Designing a minibinder against a Pseudomonadota glycosyltransferase

Our target was a glycosyltransferase from Pseudomonadota, or possibly one domain of it: ANWGGTVHHGLPEQLHVPLQMERTYLAFLGRITAVKRVDAAIRIAQQCNIPIKIAAKIDAIDRAYFEHHIRPLFDSPLVDYVGEIDEHEKTAFLSGALALLFPIDWPEPFGLVMIEAMACGTPVIAFPFGSVREVVEDGVTGFIVENEAQAVAAVHKFDQLTDLRIREQLDKRFTAR

Our starting design was this minibinder of 69 residues: NNDIRYTRRNLALFLLMVLFAGLSIYELIEEGDPDMDELEELVDQFEEYVAIFKHMVKTYRRQLEEDNQ

Here is the predicted structure of the unmutated complex.
Amino acid sequence: ANWGGTVHHGLPEQLHVPLQMERTYLAFLGRITAVKRVDAAIRIAQQCNIPIKIAAKIDAIDRAYFEHHIRPLFDSPLVDYVGEIDEHEKTAFLSGALALLFPIDWPEPFGLVMIEAMACGTPVIAFPFGSVREVVEDGVTGFIVENEAQAVAAVHKFDQLTDLRIREQLDKRFTAR
Amino acid sequence: NNDIRYTRRNLALFLLMVLFAGLSIYELIEEGDPDMDELEELVDQFEEYVAIFKHMVKTYRRQLEEDNQ
């Protein structure tokens, strides 16, 4: 296929996302409740020594959980609580992420945030509950992991895949002649 | 089969959610002069959480009975 002439004039977003999007942090997006496990997301980021940005709503019903259980974890220099974000902020938030951490230990469908991340080209690391096995293609769009140690290992695999993707794009430009 | 299955850990985490929801209501009252619309809304949410947990416990019991067949 002729990479420069045939396919890409009508699809500038696809051409720019892999090459122009600097991804520098792990992401958590959701509500701060016990079942959403932001604590697990923070522990994973700390073990990886990679910054985490937390975009999350704290409803009044969850205030005590946040204050007593979660707020102390925000003291880590790796944790950046960015507050509640709206829909137009969400694309930039997910596009800047190396991966979305979805450590939810809850069997209800939680597919929306995962789908939104994948639409931004952001891989998902998730525990295997609810709709995760239906939404995430293991090894392709993310990793389905059983525990925090496996999540840490998966983050390191994404770092390696990013390098390979950059090299693949360079090879494609070379063959466009 | 599309039945929802819960783990023992799912039960524990959801109960933790219920516990802290109750604590949030307690702390709102202890701060003094609570907004009564907010308090009623929180009590309604708490009731929903308890009902969900009750359903989870019944489902988990059924799972154990089916797994032992």

Let's begin with the site. The binder's first helix ran across three stretches of the target. Near its beginning, binder R9 and N10 met the target loop carrying D105, W106 and P107. In the middle, binder L13, F14, L16 and M17 lay over target T33, A34, V35 and R37. Further along, binder F20 through E31 faced target I61 through H68, with binder S24 hydrogen bonding to the backbone there. The second helix brought binder L42, Q45 and Y49 against target I61.

All the structures and outcomes here were computed, so better and worse refer to predictions, not measured affinities. Each mutant was made from the best design so far and compared with it, and mutations always refer to the binder.

1. With L13W, computed binding went up. The binder's leucine had rested against target R37 and D105; tryptophan kept both and reached A34 too. Its broad ring probably covered this patch more fully, which seemed to outweigh losses elsewhere, including a hydrogen bond from binder N10 to target D105. L13W was carried forward.

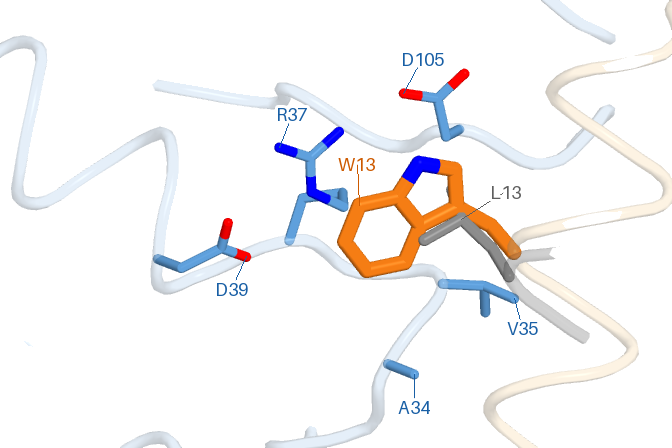
L13W beside target A34, R37 and D105, with the old side chain in gray, the new one in orange and target residues in blue. Throughout, dashed lines are the polar contacts of just the one model drawn; the text goes by what most predictions agree on, which may be fewer bonds.

2. R9Y+W13T was expected to be a weaker binder. Binder R9 had formed a salt bridge with target D105, despite sitting near the positive target R37. Tyrosine touched D105 and hydrogen bonded to R37, while the small threonine at 13 exchanged all of tryptophan's contacts for target V35. Lost charge or lost coverage could have been responsible, and neither mutation was kept.

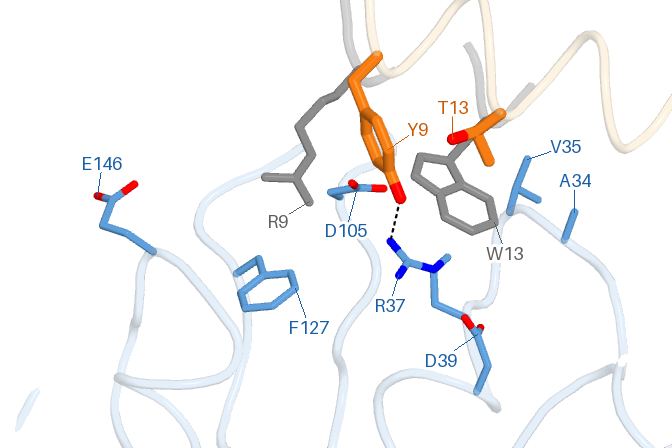
R9Y+W13T, shown with target A34, V35, R37 and D105.

3. R9M alone was predicted to destabilize the complex severely. Methionine is long and flexible like arginine, but uncharged, and the binder could no longer be placed reliably. This suggested that pairing with target D105 was worth more here than relief from any repulsion by target R37.

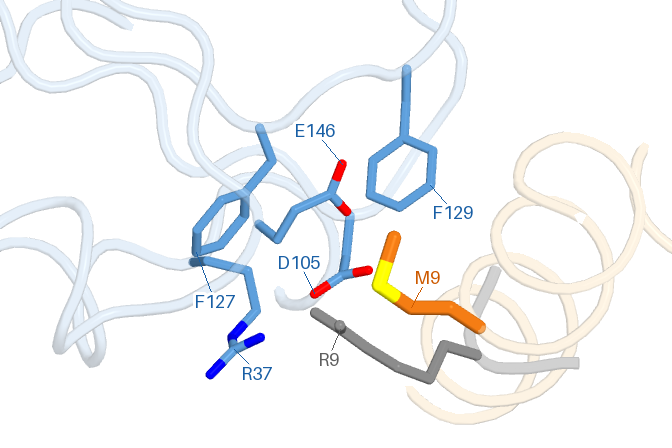
R9M laid onto the earlier design's pose, near target R37 and D105.

4. For R9Y+F20L, the predicted effect was strongly negative. These mutations removed the arginine paired with target D105 and the ring lying against target Y65 and H69, and no dependable arrangement emerged. Mutant 2 had held its position with the same tyrosine, so R9Y alone may not have explained this.

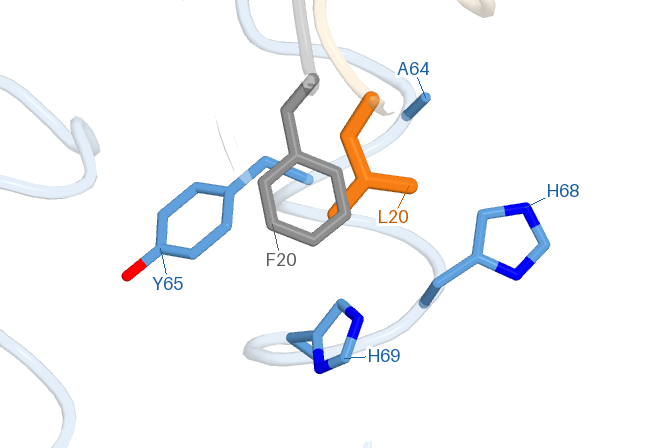
F20L among target A64, Y65, H68 and H69.

5. Computed binding went down sharply with R9M+E38N. Binder E38, on the second helix, had only grazed target A60, whereas R9 had supplied the salt bridge to target D105. The binder's position became uncertain, as with R9M alone, so we learned little about E38N.

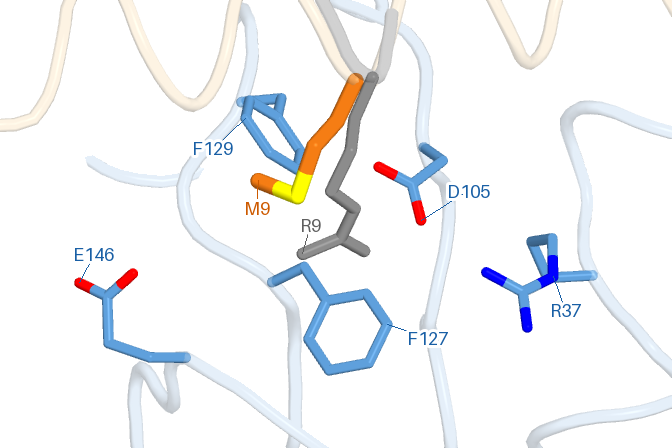
R9M superimposed on the earlier pose, with target R37, D105 and F129.

6. R9V+N10M was expected to hurt a great deal. Valine could not replace the salt bridge to target D105, and methionine removed a small polar amide that had touched target F129. No convincing complex was found. Two greasy side chains may have been a poor match for this charged corner.

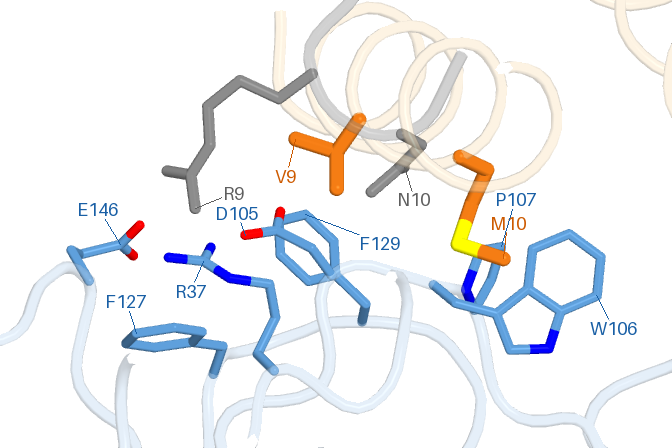
R9V+N10M placed on the earlier pose, beside target R37, D105, W106 and F129.

7. W13V+F14D was expected to be a far weaker binder. Binder W13 had covered target A34, R37 and D105, and binder F14 had leaned on target V35 and W106. Without those rings, the binding geometry was unresolved. Losing surface and putting a charge against nonpolar neighbors were both plausible causes.

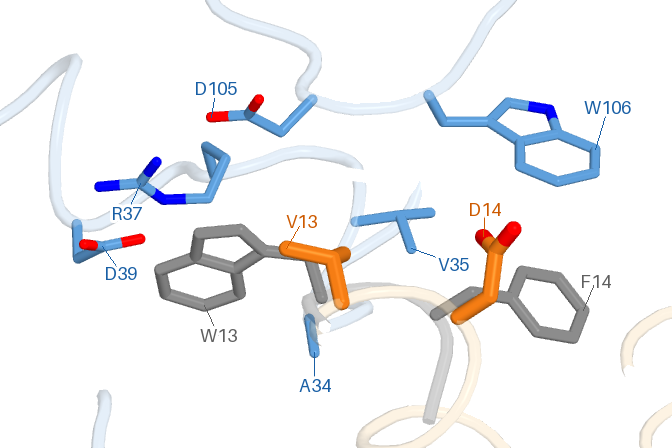
W13V+F14D overlaid on the earlier pose, with target A34, V35, R37, D105 and W106.

8. The predicted effect of I4V+N10Q was negative. In the binder's opening loop, isoleucine had reached target P107, but the shorter valine found no lasting partner. Glutamine at 10 kept target F129 and added D105, while neighboring binder R9 lost its salt bridge. Either the shortened reach or that rearrangement might have been the cost.

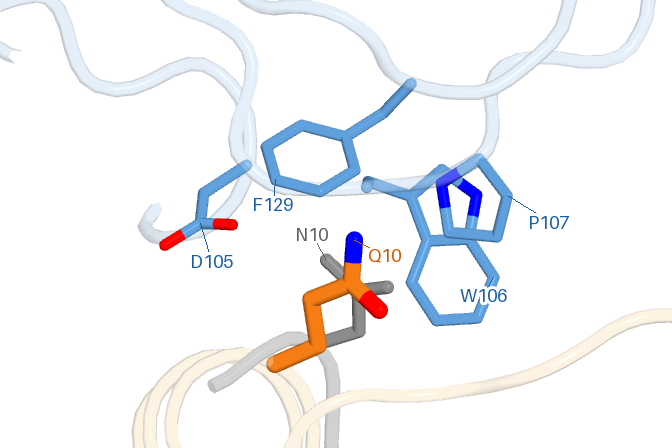
N10Q next to target D105, W106, P107 and F129.

9. A21M was predicted to destabilize the complex. Both alanine and methionine touched target I61, but in the mutant, binder Q45 lost its own contact with that residue. Binder Y49 gained a hydrogen bond to target R31. The longer side chain perhaps disturbed the way the two helices enclosed I61.

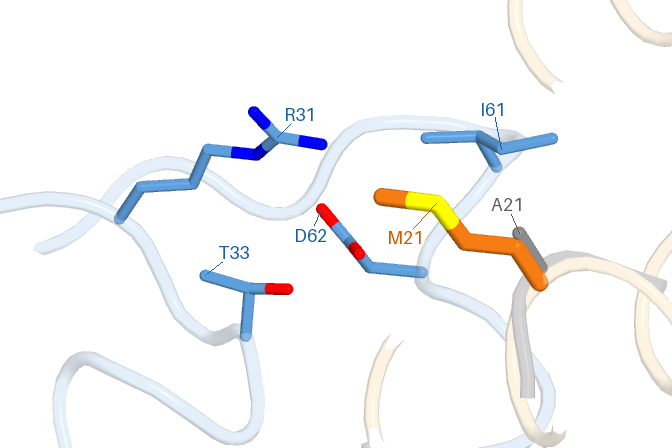
A21M with target R31, T33, I61 and D62.

10. L23I left computed binding essentially unchanged. Isoleucine sat against target A64 as leucine had, and binder F20 picked up a contact there too. Apparently either hydrophobic shape would serve. The best design so far still carried only L13W.

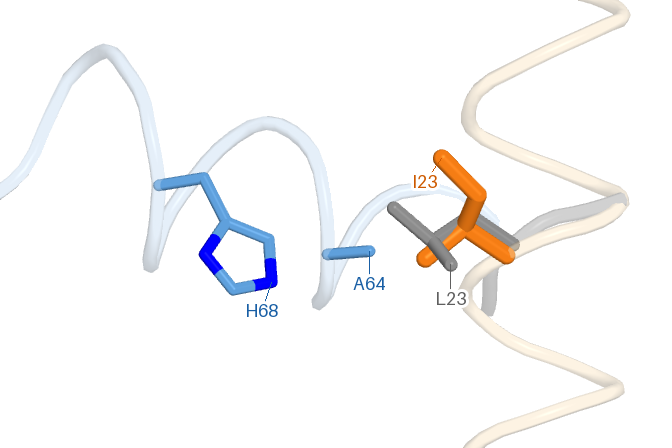
L23I facing target A64 and H68.

11. With L16A+F20E, computed binding went down steeply. Binder L16 had merely brushed target A34, while F20 had nestled against target Y65 and H69. The mutant had no trustworthy placement. Replacing that ring with a carboxylate, which is costly to remove from water, seemed the likelier cause, but the mutations were not separated.

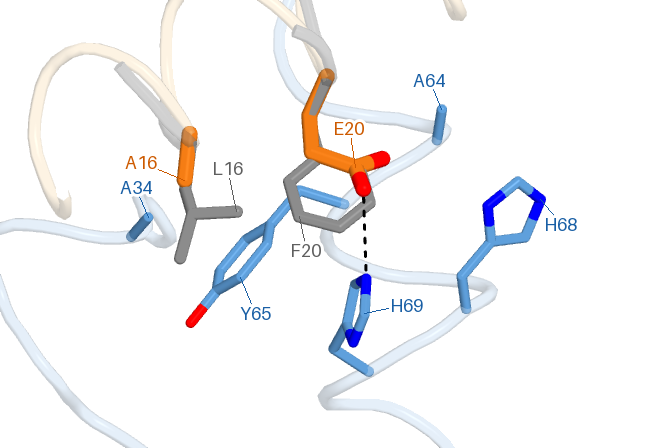
L16A+F20E, drawn with target A34, Y65, H68 and H69.

12. I25Y was expected to hurt badly. Binder I25 had belonged to the cluster around target I61, and with tyrosine there the binder had no well-defined position. A large ring with a polar tip was probably hard to fit into that cluster.

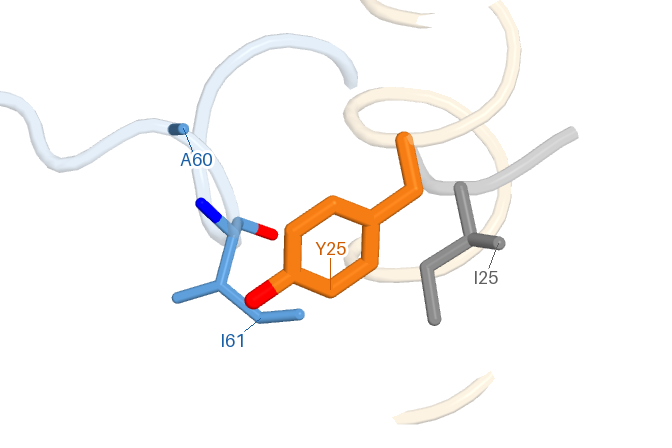
I25Y laid onto the earlier pose, beside target A60 and I61.

13. F20Q+M56S was predicted to destabilize the complex greatly. Binder F20 had met target Y65 and H69, and binder M56, on the second helix, had met target W106. Both became polar, and no reliable complex resulted. Hydrophobic contact was presumably lost, though we could not tell which position mattered more.

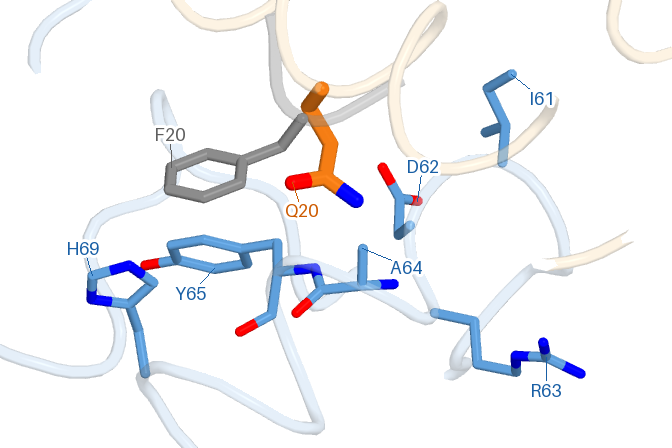
F20Q set on the earlier pose, near target A64, Y65 and H69.

14. For L23M+E31D, the predicted effect was about neutral. Methionine preserved leucine's contact with target A64. The shorter aspartate gave up the salt bridge from binder E31 to target R63, suggesting that this pair contributed little, unless other changes compensated. Neither mutation was retained.

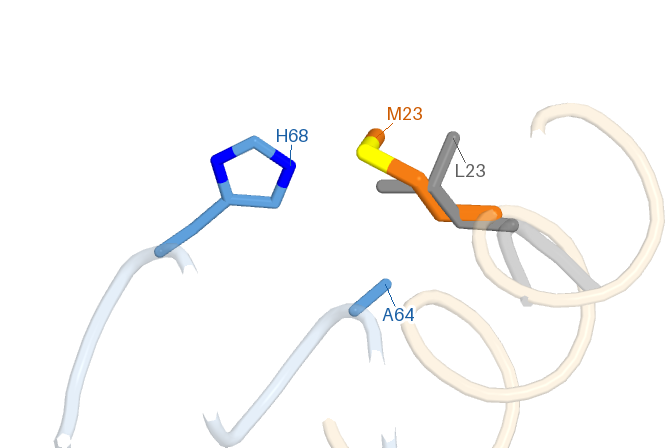
L23M alongside target A64 and H68.

15. F20M+Y49R was predicted to stabilize the complex. Methionine kept phenylalanine's contacts with target Y65 and H69 and added A64 and H68, perhaps because a flexible chain could follow the helix surface. On the binder's second helix, tyrosine had scarcely reached target R31 and I61; arginine lay against I61 and formed a salt bridge with target D62. Binder N10 also regained a hydrogen bond to target D105. Either mutation could have driven the gain, and both joined L13W in the best design so far.

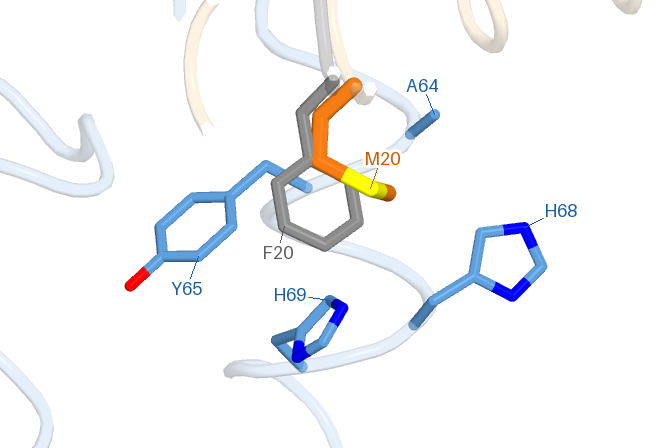
F20M among target A64, Y65, H68 and H69.

16. N10M+Q45E was expected to be a much weaker binder. Binder N10 had hydrogen bonded to target D105, including its backbone; methionine instead made nonpolar contacts with target W106, P107 and F129. Glutamate at 45 still touched target I61, but brought a charge to it, and binder R49 now sat near the positive target R31. The missing hydrogen bonds and the charges could each have contributed.

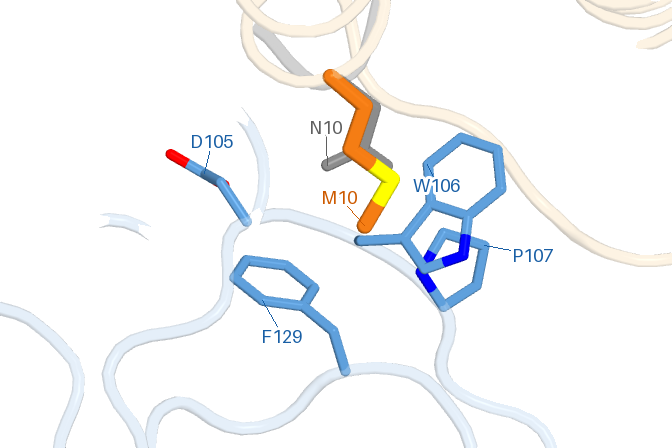
N10M beside target D105, W106, P107 and F129.

17. N10D by itself had a large negative predicted effect. Aspartate is about the size of asparagine, but lacks its hydrogen bond donor, and it hardly met target D105. Binder R9 and W13 lost their contacts with D105 as well. Losing the donor, possibly compounded by repulsion between the two acids, seemed to loosen this whole region.

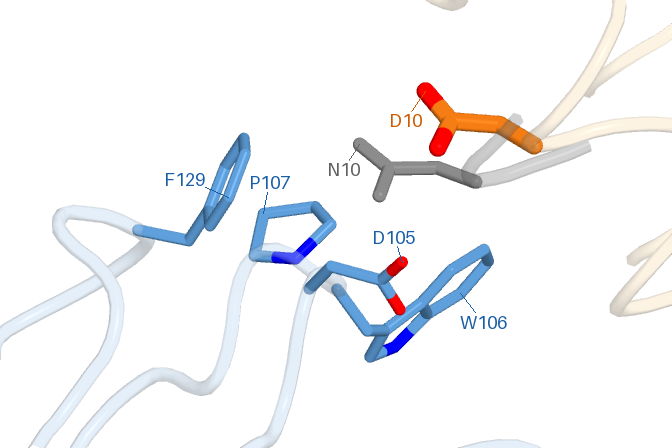
N10D with target D105, W106, P107 and F129.

18. With W13L+M17W, computed binding went up. Binder position 13 returned to leucine, giving up its contact and hydrogen bond with target D105 but touching A34, V35 and R37. At 17, methionine had rested on target T33, A34 and V35; tryptophan covered the latter two and hydrogen bonded to T33. Binder N10 kept only its backbone hydrogen bond to target D105 and gained contact with target W106, which binder M56 lost. A large ring with a donor may have fitted better at 17, although M17W was never tested alone. Both mutations were kept.

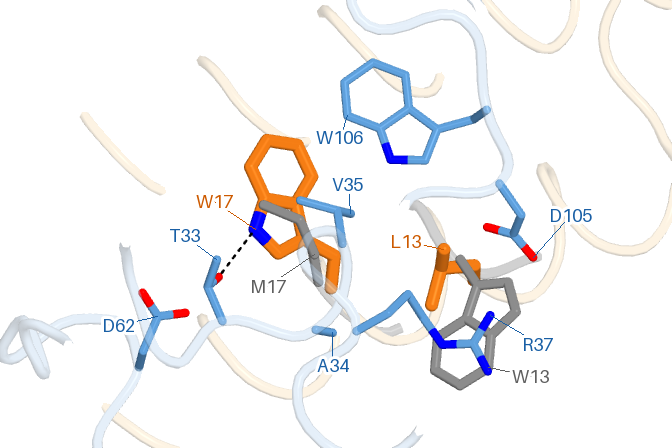
W13L+M17W, shown with target T33, A34, V35, R37 and D105.

That mutant was the best design overall. It differed from the start by M17W+F20M+Y49R and was expected to be a far stronger binder.

Here is its sequence: NNDIRYTRRNLALFLLWVLMAGLSIYELIEEGDPDMDELEELVDQFEERVAIFKHMVKTYRRQLEEDNQ

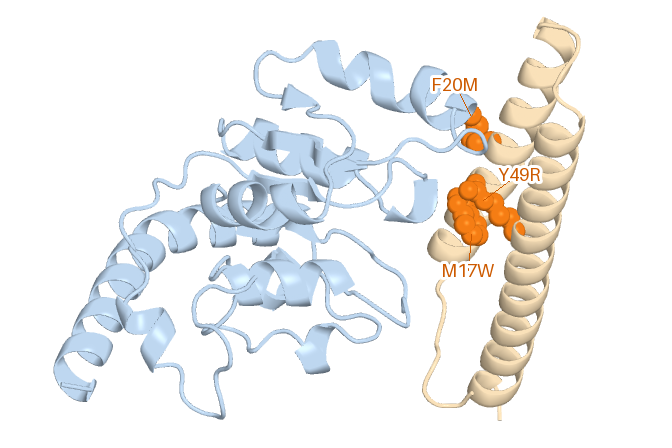
The whole final complex, with the target in pale blue, the binder in pale orange and the side chains of M17W+F20M+Y49R as orange spheres.

So what did this target want from a binder? At target D105, the predictions favored asparagine at binder position 10, donating a hydrogen bond to the backbone. They also favored keeping binder R9: every mutant that replaced it fared worse, although it was not among the final contacts, so its salt bridge may not have been the whole explanation.

Over target T33 to R37, they favored hydrophobic coverage from binder L13, F14, L16 and W17, with the tryptophan also offering a hydrogen bond. Further along, they favored a flexible, nonpolar methionine at binder 20 against target A64 to H69, together with arginine at binder 49 opposite target D62. Those gains came in pairs, so the individual shares remained unknown. Target I61 stayed enclosed by binder A21, S24, I25, L42, Q45 and R49, with the serine bonding to the target backbone.

Binder position 23 accepted other hydrophobic side chains, and the salt bridge from binder E31 appeared dispensable. What the predictions argued against was an acid at binder 10, extra bulk at 21 or 25 and, on the evidence of paired mutations only, polar or charged replacements at 14 and 20.